# How a Small Helical Binder Meets an Amino Acid Transporter

The target is an amino acid transporter from Cellulomonadaceae; the sequence shown may be just one domain of it.

Target sequence: MSVVMPPMTRGQREAWSGLLDLSERHPTGWTLVGGQMVHLHCIERGVAPTRPTDDVDAVLDVRAEPGALHSFTTALVELGFASTGESWEGHQHRWQRGEAQIDVLIPRHLGERAAGRRGASEGTTIETPGAQQALDRTQTVEVVLDGRSGFARRPSLLRADR

The starting design is a minibinder of 88 residues.

Starting design: SEEEELLSLEAEDFSRYLPPEIREVRRFFRIAENADNSEESADALLRAWAPVFDAFDSDGRFSPDDSRAAFFYVQGAAFRLLDENDRR

Folding the sequences together gives this model.
Amino acid sequence: MSVVMPPMTRGQREAWSGLLDLSERHPTGWTLVGGQMVHLHCIERGVAPTRPTDDVDAVLDVRAEPGALHSFTTALVELGFASTGESWEGHQHRWQRGEAQIDVLIPRHLGERAAGRRGASEGTTIETPGAQQALDRTQTVEVVLDGRSGFARRPSLLRADR
Amino acid sequence: SEEEELLSLEAEDFSRYLPPEIREVRRFFRIAENADNSEESADALLRAWAPVFDAFDSDGRFSPDDSRAAFFYVQGAAFRLLDENDRR
């Protein structure tokens, strides 16, 4: 069953459109996290969130796919996104196309210096907690955005029944 | 070690930002842990984000960076709980 995306700000819609384009080019090896992951779950369950978010946050499965940061950000560049510069630590996690903003993240606690892997613009990116667990629980959801069907990946919140 | 530095980050990120909201987040996590079925558990986990949202709607207590850190704290705690529960 597909999820019909509700009215959103222009920036949110443009970011979702970019994410759906990205999903076509890079269909695995990532998942939504952060506020849009929560928002998507709220839509699926018929619960309105208290505050919509502006950003799309995606975490990459760099353990299973060591080149994912480069390949995913290369796809972003091909779609017309550009890195918005570096943070103080040299992170290039934020990618922008017009009003669309997609943040690209990696898991914490990888056991090696995987945080030094570089994307298409030769920058590193930000680690986020719970990301590997989210990746391990990822499901594909069909969404409808302004009449266009596409696919998003997001973690399940369902536990095994007792 | 580098691994030890990574493991310590959560304590610093969270304890400074949301002490009262953390209690409410943990209340929803306890409800989720004790729920009768998976759907009720998921509903409770989803509602654990509400204290974080409410804190950010208050009179400007948190910067955007603090908001991101708090949001990802709830993410980390939720998915660690789910992972532990699935292994049982």

Structures and binding outcomes alike are computed: plausible estimates from a prediction model, with nothing measured at the bench.

Both chains use some of the same numbers, so target residues are always marked as the target's. In the starting model, helices 3 and 4 of the binder do most of the work. On helix 3, E39 and D43 pair with the target's R45, while L46, W49 and F53 cover a patch around the target's V38. On helix 4, R68 sits between the target's D57 and D103, and F71, F72 and F79 add aromatic packing. Helix 1 touches only lightly, through L9.

Each mutant below is compared with the template, the best design so far. A mutant replaces the template only if it is predicted to bind better.

## Helix 4 and its neighbours

Would E10T, A69R and Y73K together likely compromise the hold of the binder on the target? Yes, the hold is predicted to weaken. On helix 1, E10 only grazes the target's R108 and P129, and T10 keeps no steady contact. On helix 4, A69 and Y73 start without steady contacts; R69 comes near the target's R108, and K73 just brushes P129. Elsewhere, Q75 loses its hydrogen bond to the backbone of P129. Placing one positive charge near another may be part of the cost, though the three mutations can't be separated.

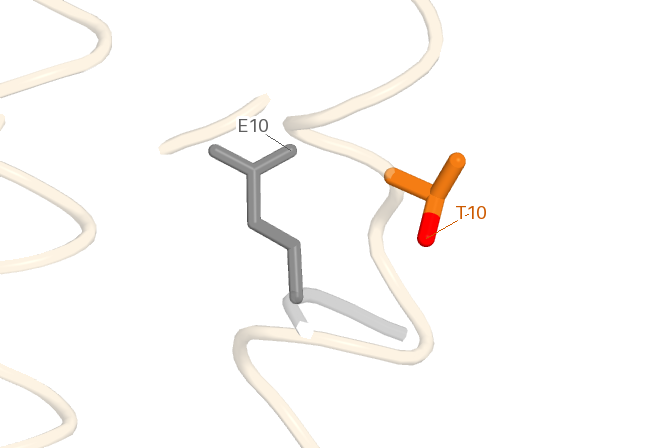
Close-up of E10T, with the old side chain gray, the new one orange and the old binder laid onto the new pose; no target residue is close enough to be drawn. These views use one predicted model apiece and draw its polar contacts as dashes; a bond that most other predictions lack is treated as absent in the text.

After W49M and R80I, how well does this binder bind? Probably much less well than before. W49, on helix 3, packs on the target's M37 and V38; M49 keeps only V38. On helix 4, R80 grazes the target's Q133, whereas I80 packs on both G130 and Q133. The whole pose shifts, and F72 loses the target's P129. Methionine lacks tryptophan's broad aromatic surface, which may explain some of the loss.

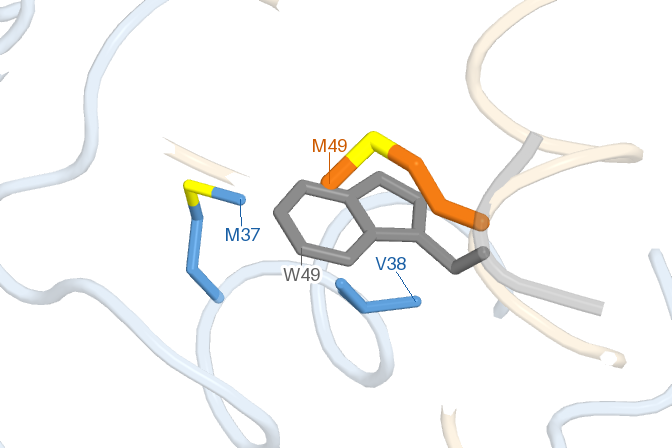
Close-up of W49M, with the target's M37 and V38.

Rank the mutant carrying F72Y, F79L and D83E against the template: which binds the target more strongly? Neither; they are predicted to be about equal. All three sites are on helix 4. Y72 gives up the target's V33 but gains a hydrogen bond to D57. L79 touches only the target's G130 and A134, where F79 packed on M37, A134, R137, P155 and L157. E83 still packs on the target's Q133 and adds a hydrogen bond to it. The new polar contacts may make up for the lost packing.

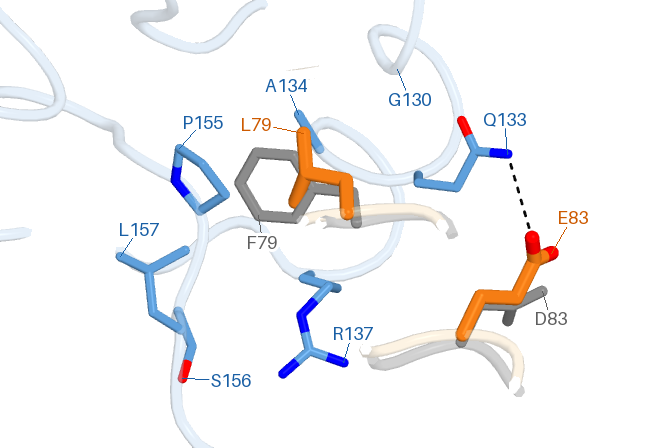
Close-up of F79L and D83E, with the target's G130, Q133, A134, R137, P155, S156 and L157.

Would N37G, F71L and A77Q damage the interface between this binder and the target? No, they likely benefit binding, and this mutant becomes the template. In the loop before helix 3, N37 only grazes the target's R159 and D161; G37 forms a backbone-to-backbone hydrogen bond with R159. On helix 4, F71 packs on the target's G34, G35 and V38, but L71 has no steady contact, and residue 77 has none before or after. Helix 1 now reaches the target's H109 through L9 and D13. The new backbone bond may help, but the contacts don't settle which mutation matters.

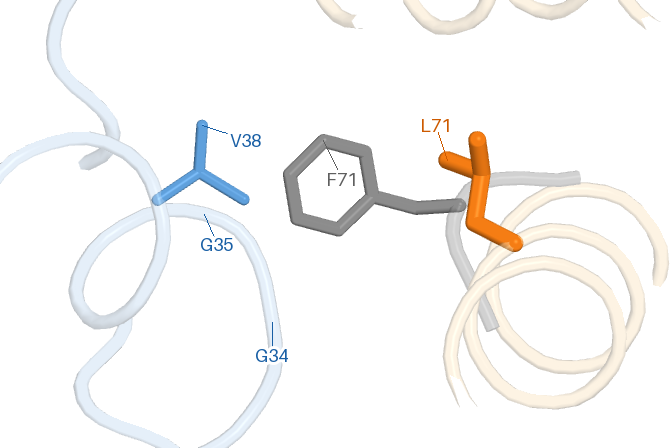
Close-up of F71L, with the target's G34, G35 and V38.

## Helix 1 and the two phenylalanines

Assess whether L9G with F53P damages binding to the target. It does; binding is predicted to suffer badly. L9 packs on the target's H109, and F53, on helix 3, packs on G35 and V38. Neither G9 nor P53 holds a steady contact. The pose shifts, and D13 loses the target's R108 and H109. Proline tends to disrupt helices, so P53 may cost more than its lost packing, but L9G may contribute too.

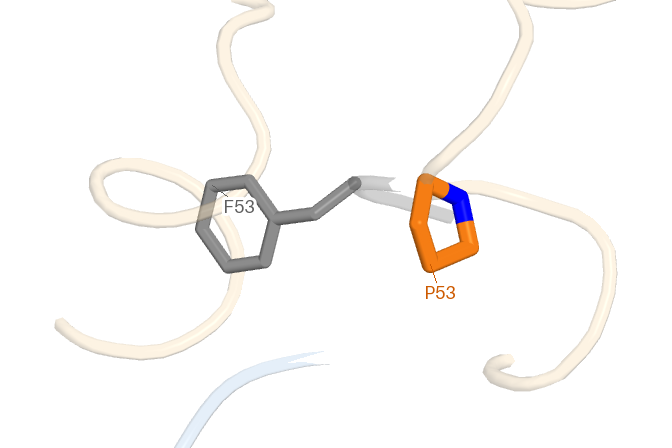
Close-up of F53P, with the old binder laid onto the new pose; no target residue is close enough to be drawn.

Is the pair F53L and F79E a neutral change as far as binding goes? No, it is predicted to be strongly detrimental. F53 packs on the target's G35 and V38, while F79, on helix 4, packs on M37, Q133, A134, R137, P155 and L157. With both replaced, the model can't place the binder reliably, so no new contacts can be read. Glutamate's charge probably sits poorly among the target's M37, A134, P155 and L157, though F53L may share the blame.

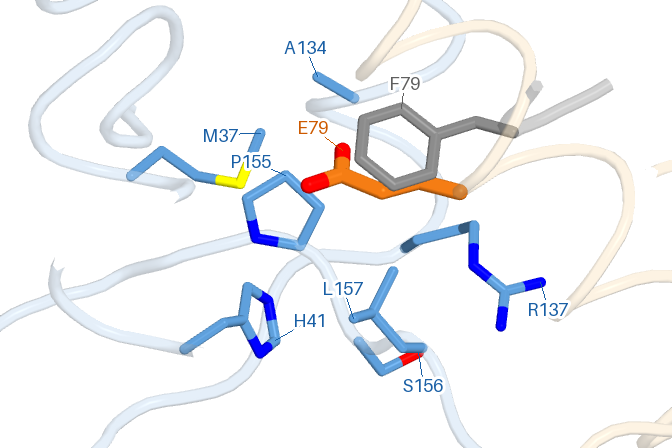
Close-up of F79E, laid onto the earlier design's pose, with the target's M37, H41, A134, R137, P155, S156 and L157.

Would R16Q, R47P and A69M likely compromise the hold? Unlikely; it probably stays about the same. Residue 16, on helix 1, has no steady contact either way. On helix 3, R47 and P47 both pack on the target's V47. On helix 4, M69 finds the target's W88 and I126, which A69 didn't touch. Meanwhile, L9 and D13 lose their contacts with the target's H109. These gains and losses may roughly cancel.

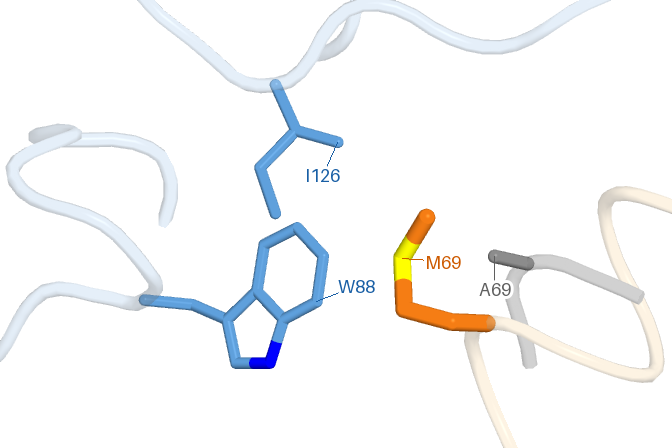
Close-up of A69M, with the target's W88 and I126.

After D13Y, R68I and R88M, how well does this binder bind? Probably far less well than before. D13 has a salt bridge with the target's R108 and a hydrogen bond to H109. R68, on helix 4, has a salt bridge with the target's D103, despite sitting near the like-charged R94. R88, at the chain's end, only grazes R159. The mutant gets no dependable placement. Isoleucine has no charge to offer D103, a plausible cost, but one that can't be isolated here.

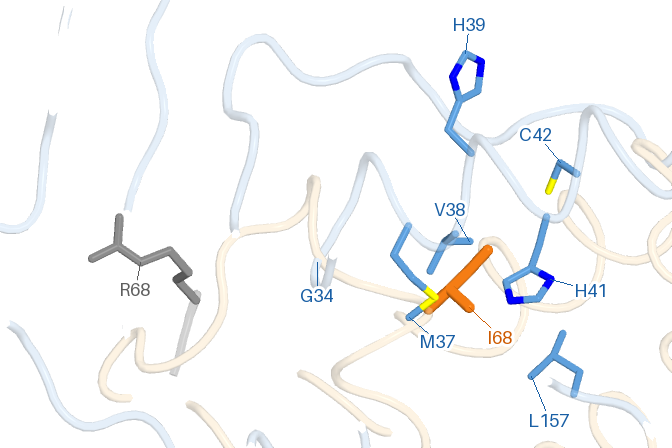
Close-up of R68I, laid onto the earlier design's pose, with the target's G34, M37, V38, H39, H41, C42 and L157.

## The outer turns of helix 4

Rank the mutant with Y73K and R80Q against the template: which binds more strongly? The mutant is predicted to be stronger, and it becomes the new template. Y73 packs on the target's P129, which K73 merely brushes. R80 grazes the target's Q133, while Q80 packs on both G130 and Q133, and nearby D83 also settles on Q133. L9 and D13 lose their contacts with H109. Glutamine, polar but uncharged, may suit this spot better than arginine, though Y73K came with it.

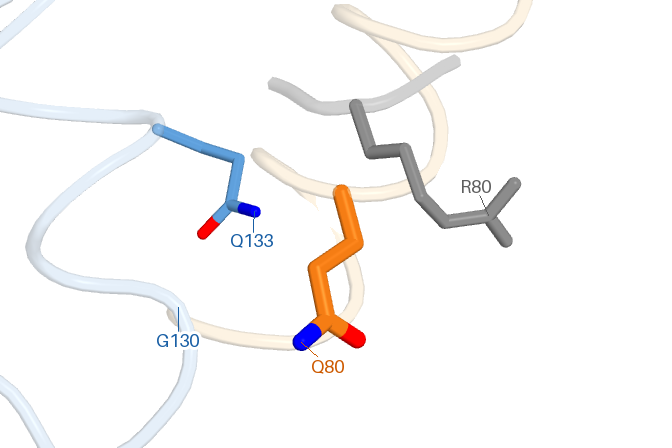
Close-up of R80Q, with the target's G130 and Q133.

Would F53H and D83K damage the interface? Yes, binding likely suffers severely. F53 packs on the target's G35 and V38; H53 has no steady contact. K83 still packs on the target's Q133, as D83 did. The pose shifts, and Q80 loses the target's G130. Histidine is more polar than phenylalanine, so it may suit V38 less well, but D83K can't be ruled out as a cause.

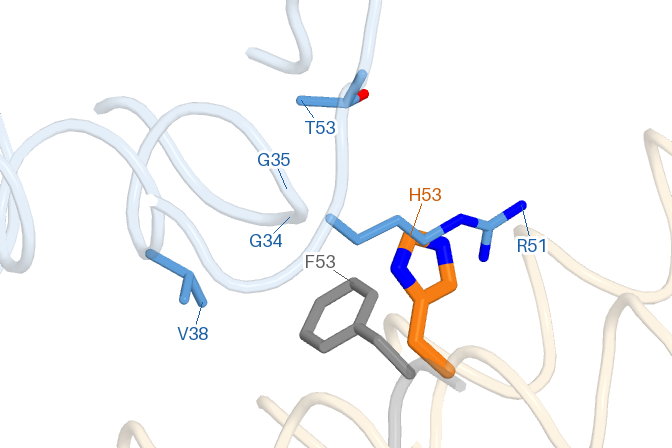
Close-up of F53H, with the target's G34, G35, V38, R51 and T53.

## Helix 3 beside the target's R45

Assess whether E39Q, R47F and A50M together damage binding. They do; binding is predicted to weaken. E39 has a salt bridge and a backbone hydrogen bond with the target's R45, and also packs on L158. Q39 keeps only L158. F47 packs on the target's V47 and M50 on C42, both of which the old residues merely grazed. Uncharged glutamine can't replace the salt bridge, which may outweigh the added packing.

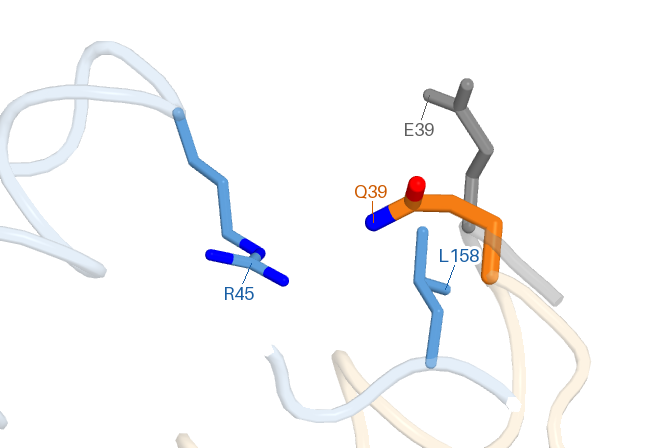
Close-up of E39Q, with the target's R45 and L158.

Is S8G with A69R a neutral change as far as binding goes? Yes, it is predicted to be close to neutral. Position 8, on helix 1, and position 69, on helix 4, have no steady target contact before or after. Elsewhere, L82 stops packing on the target's L157. Mutations that leave the main contacts alone may simply have little to disturb.

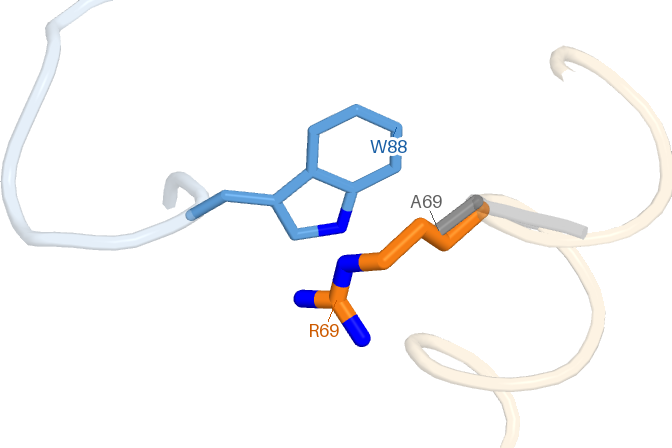
Close-up of A69R, with the target's W88.

## Across helices 3 and 4

Would W49L, R68F and Q80T likely compromise the hold? Yes, and severely, by prediction. W49 packs on the target's V38, R68 has salt bridges with D55, D57 and D103, and Q80 packs on G130 and Q133. The model finds no trustworthy placement for the mutant. Phenylalanine lacks the positive charge that pairs with those three acids, a likely cost, although the other two mutations may add to it.

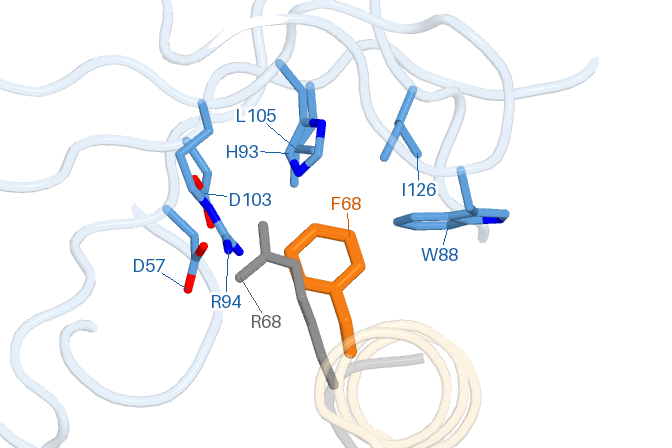
Close-up of R68F, with the target's D57, W88, H93, R94, D103, L105 and I126.

After S38I and F79W, how well does this binder bind? Probably far less well than before. S38, in the loop before helix 3, only grazes the target's L158. F79 packs on the target's M37, Q133, A134, R137, P155 and L157. Again the model can't settle on a pose. Tryptophan is aromatic too, but it is larger and may not fit the space that phenylalanine fills; S38I remains a possible contributor.

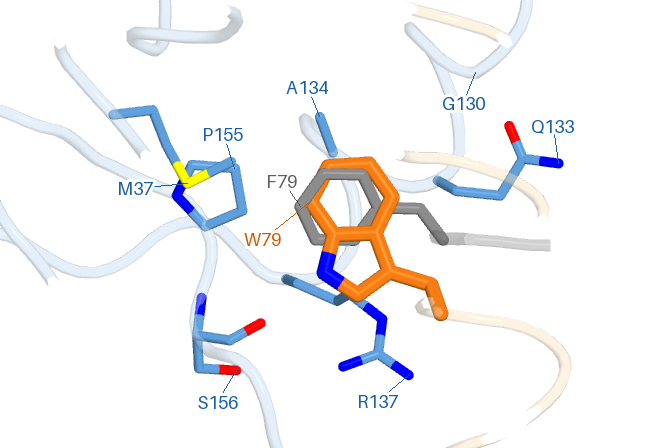
Close-up of F79W, with the target's M37, G130, Q133, A134, R137, P155 and S156.

Rank the mutant with A69R and Q80I against the template: which binds more strongly? Neither; they look about equal by prediction. Position 69 still has no steady contact, and I80 packs on the target's G130 and Q133 just as Q80 did. D86 gains a salt bridge with the target's R159, while L82 loses L157. The unchanged packing at position 80 may explain the tie.

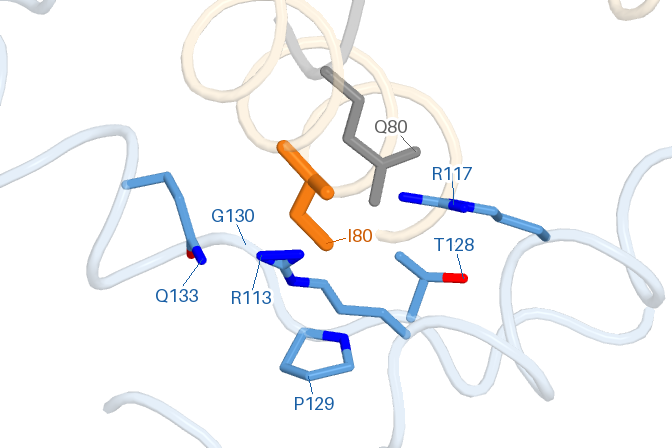
Close-up of Q80I, with the target's R113, R117, T128, P129, G130 and Q133.

Would F53L and F79M damage the interface? Yes, binding likely suffers greatly. Both phenylalanines lose all their steady contacts: the target's G35 and V38 for one, the larger set around M37 and A134 for the other. The pose shifts, and L46 loses the target's C42. Leucine and methionine are hydrophobic but have no aromatic ring, which may matter at one or both sites.

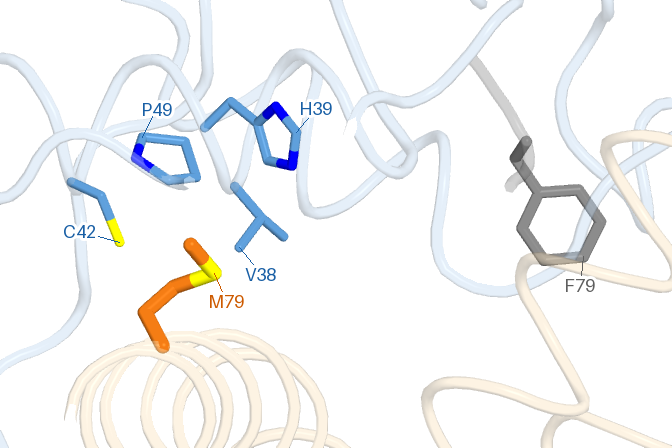
Close-up of F79M, with the old binder laid onto the new pose and the target's V38, H39, C42 and P49.

## The helix 3 core and the rim

Assess whether S8G with L46V damages binding. It doesn't; binding is predicted to stay about the same. Position 8 still touches nothing steadily. On helix 3, V46 keeps the target's H41, C42 and R45 but loses V47 and L157. Nearby, L45 picks up L157 and W49 picks up M37. Valine is shorter but still hydrophobic, so it may keep enough of the packing.

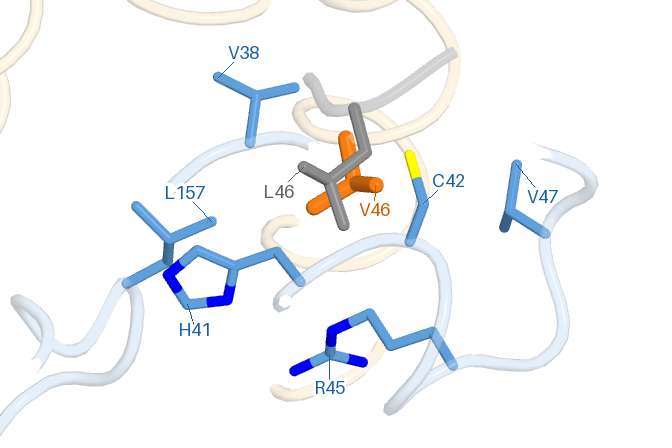
Close-up of L46V, with the target's V38, H41, C42, R45, V47 and L157.

Is the combination of D57Y, D65W and D83K neutral as far as binding goes? No, it is predicted to be detrimental. In the loop between helices 3 and 4, D57 has a salt bridge with the target's R51, which Y57 merely grazes. On helix 4, W65 trades the target's W88 for H93 and I126, and K83 trades Q133 for a slight touch on R137. E2 and E5, near the chain's start, gain contacts with the target's H109 and R108. Losing the negative charge opposite R51 is a plausible cost, but it isn't isolated.

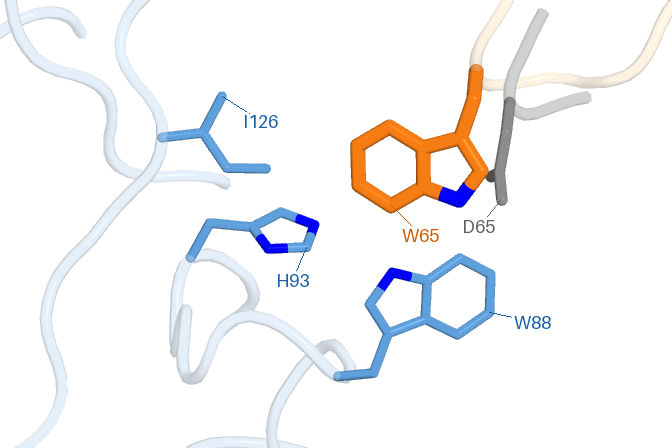
Close-up of D65W, with the target's W88, H93 and I126.

## The best design and its lessons

The best design is the starting one plus N37G, F71L, A77Q, Y73K and R80Q. It is predicted to bind far better than the start.

Final design: SEEEELLSLEAEDFSRYLPPEIREVRRFFRIAENADGSEESADALLRAWAPVFDAFDSDGRFSPDDSRAALFKVQGQAFQLLDENDRR

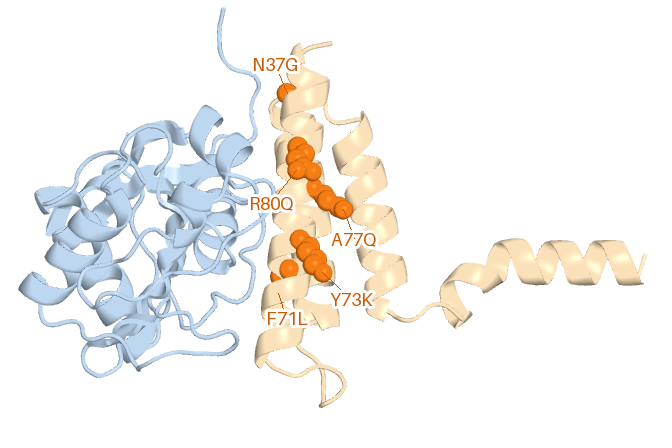
The whole final complex, with the target pale blue, the binder pale orange and the side chains that differ from the start as orange spheres.

The predictions favor a binder that lays two helices across this target and keeps a few anchors. Position 53 appears to want phenylalanine against the target's G35 and V38: proline, leucine and histidine all appeared in mutants predicted to be far worse, though always with another mutation. Position 79 also favors phenylalanine. Glutamate, tryptophan and methionine came with large predicted losses, while leucine was tolerated once, alongside F72Y and D83E. Tryptophan at 49 looks worth keeping, since methionine and leucine both came with large losses, again in company.

Charge matters around these anchors. Position 68 seems to need a positive side chain facing the target's D55, D57 and D103. Positions 39 and 57 favor negative ones, facing the target's R45 and R51.

Other sites look more forgiving. Position 46 accepts leucine or valine, and position 80 accepts glutamine or isoleucine in the final design. Position 69 tolerates several side chains, but an arginine there is best kept away from the target's R108. Helix 1's contacts are not clearly essential, since the last improvement came even as some were lost.

What to avoid, then, is replacing the aromatic anchors, removing charges that face opposite charges, or putting a proline in helix 3 at position 53.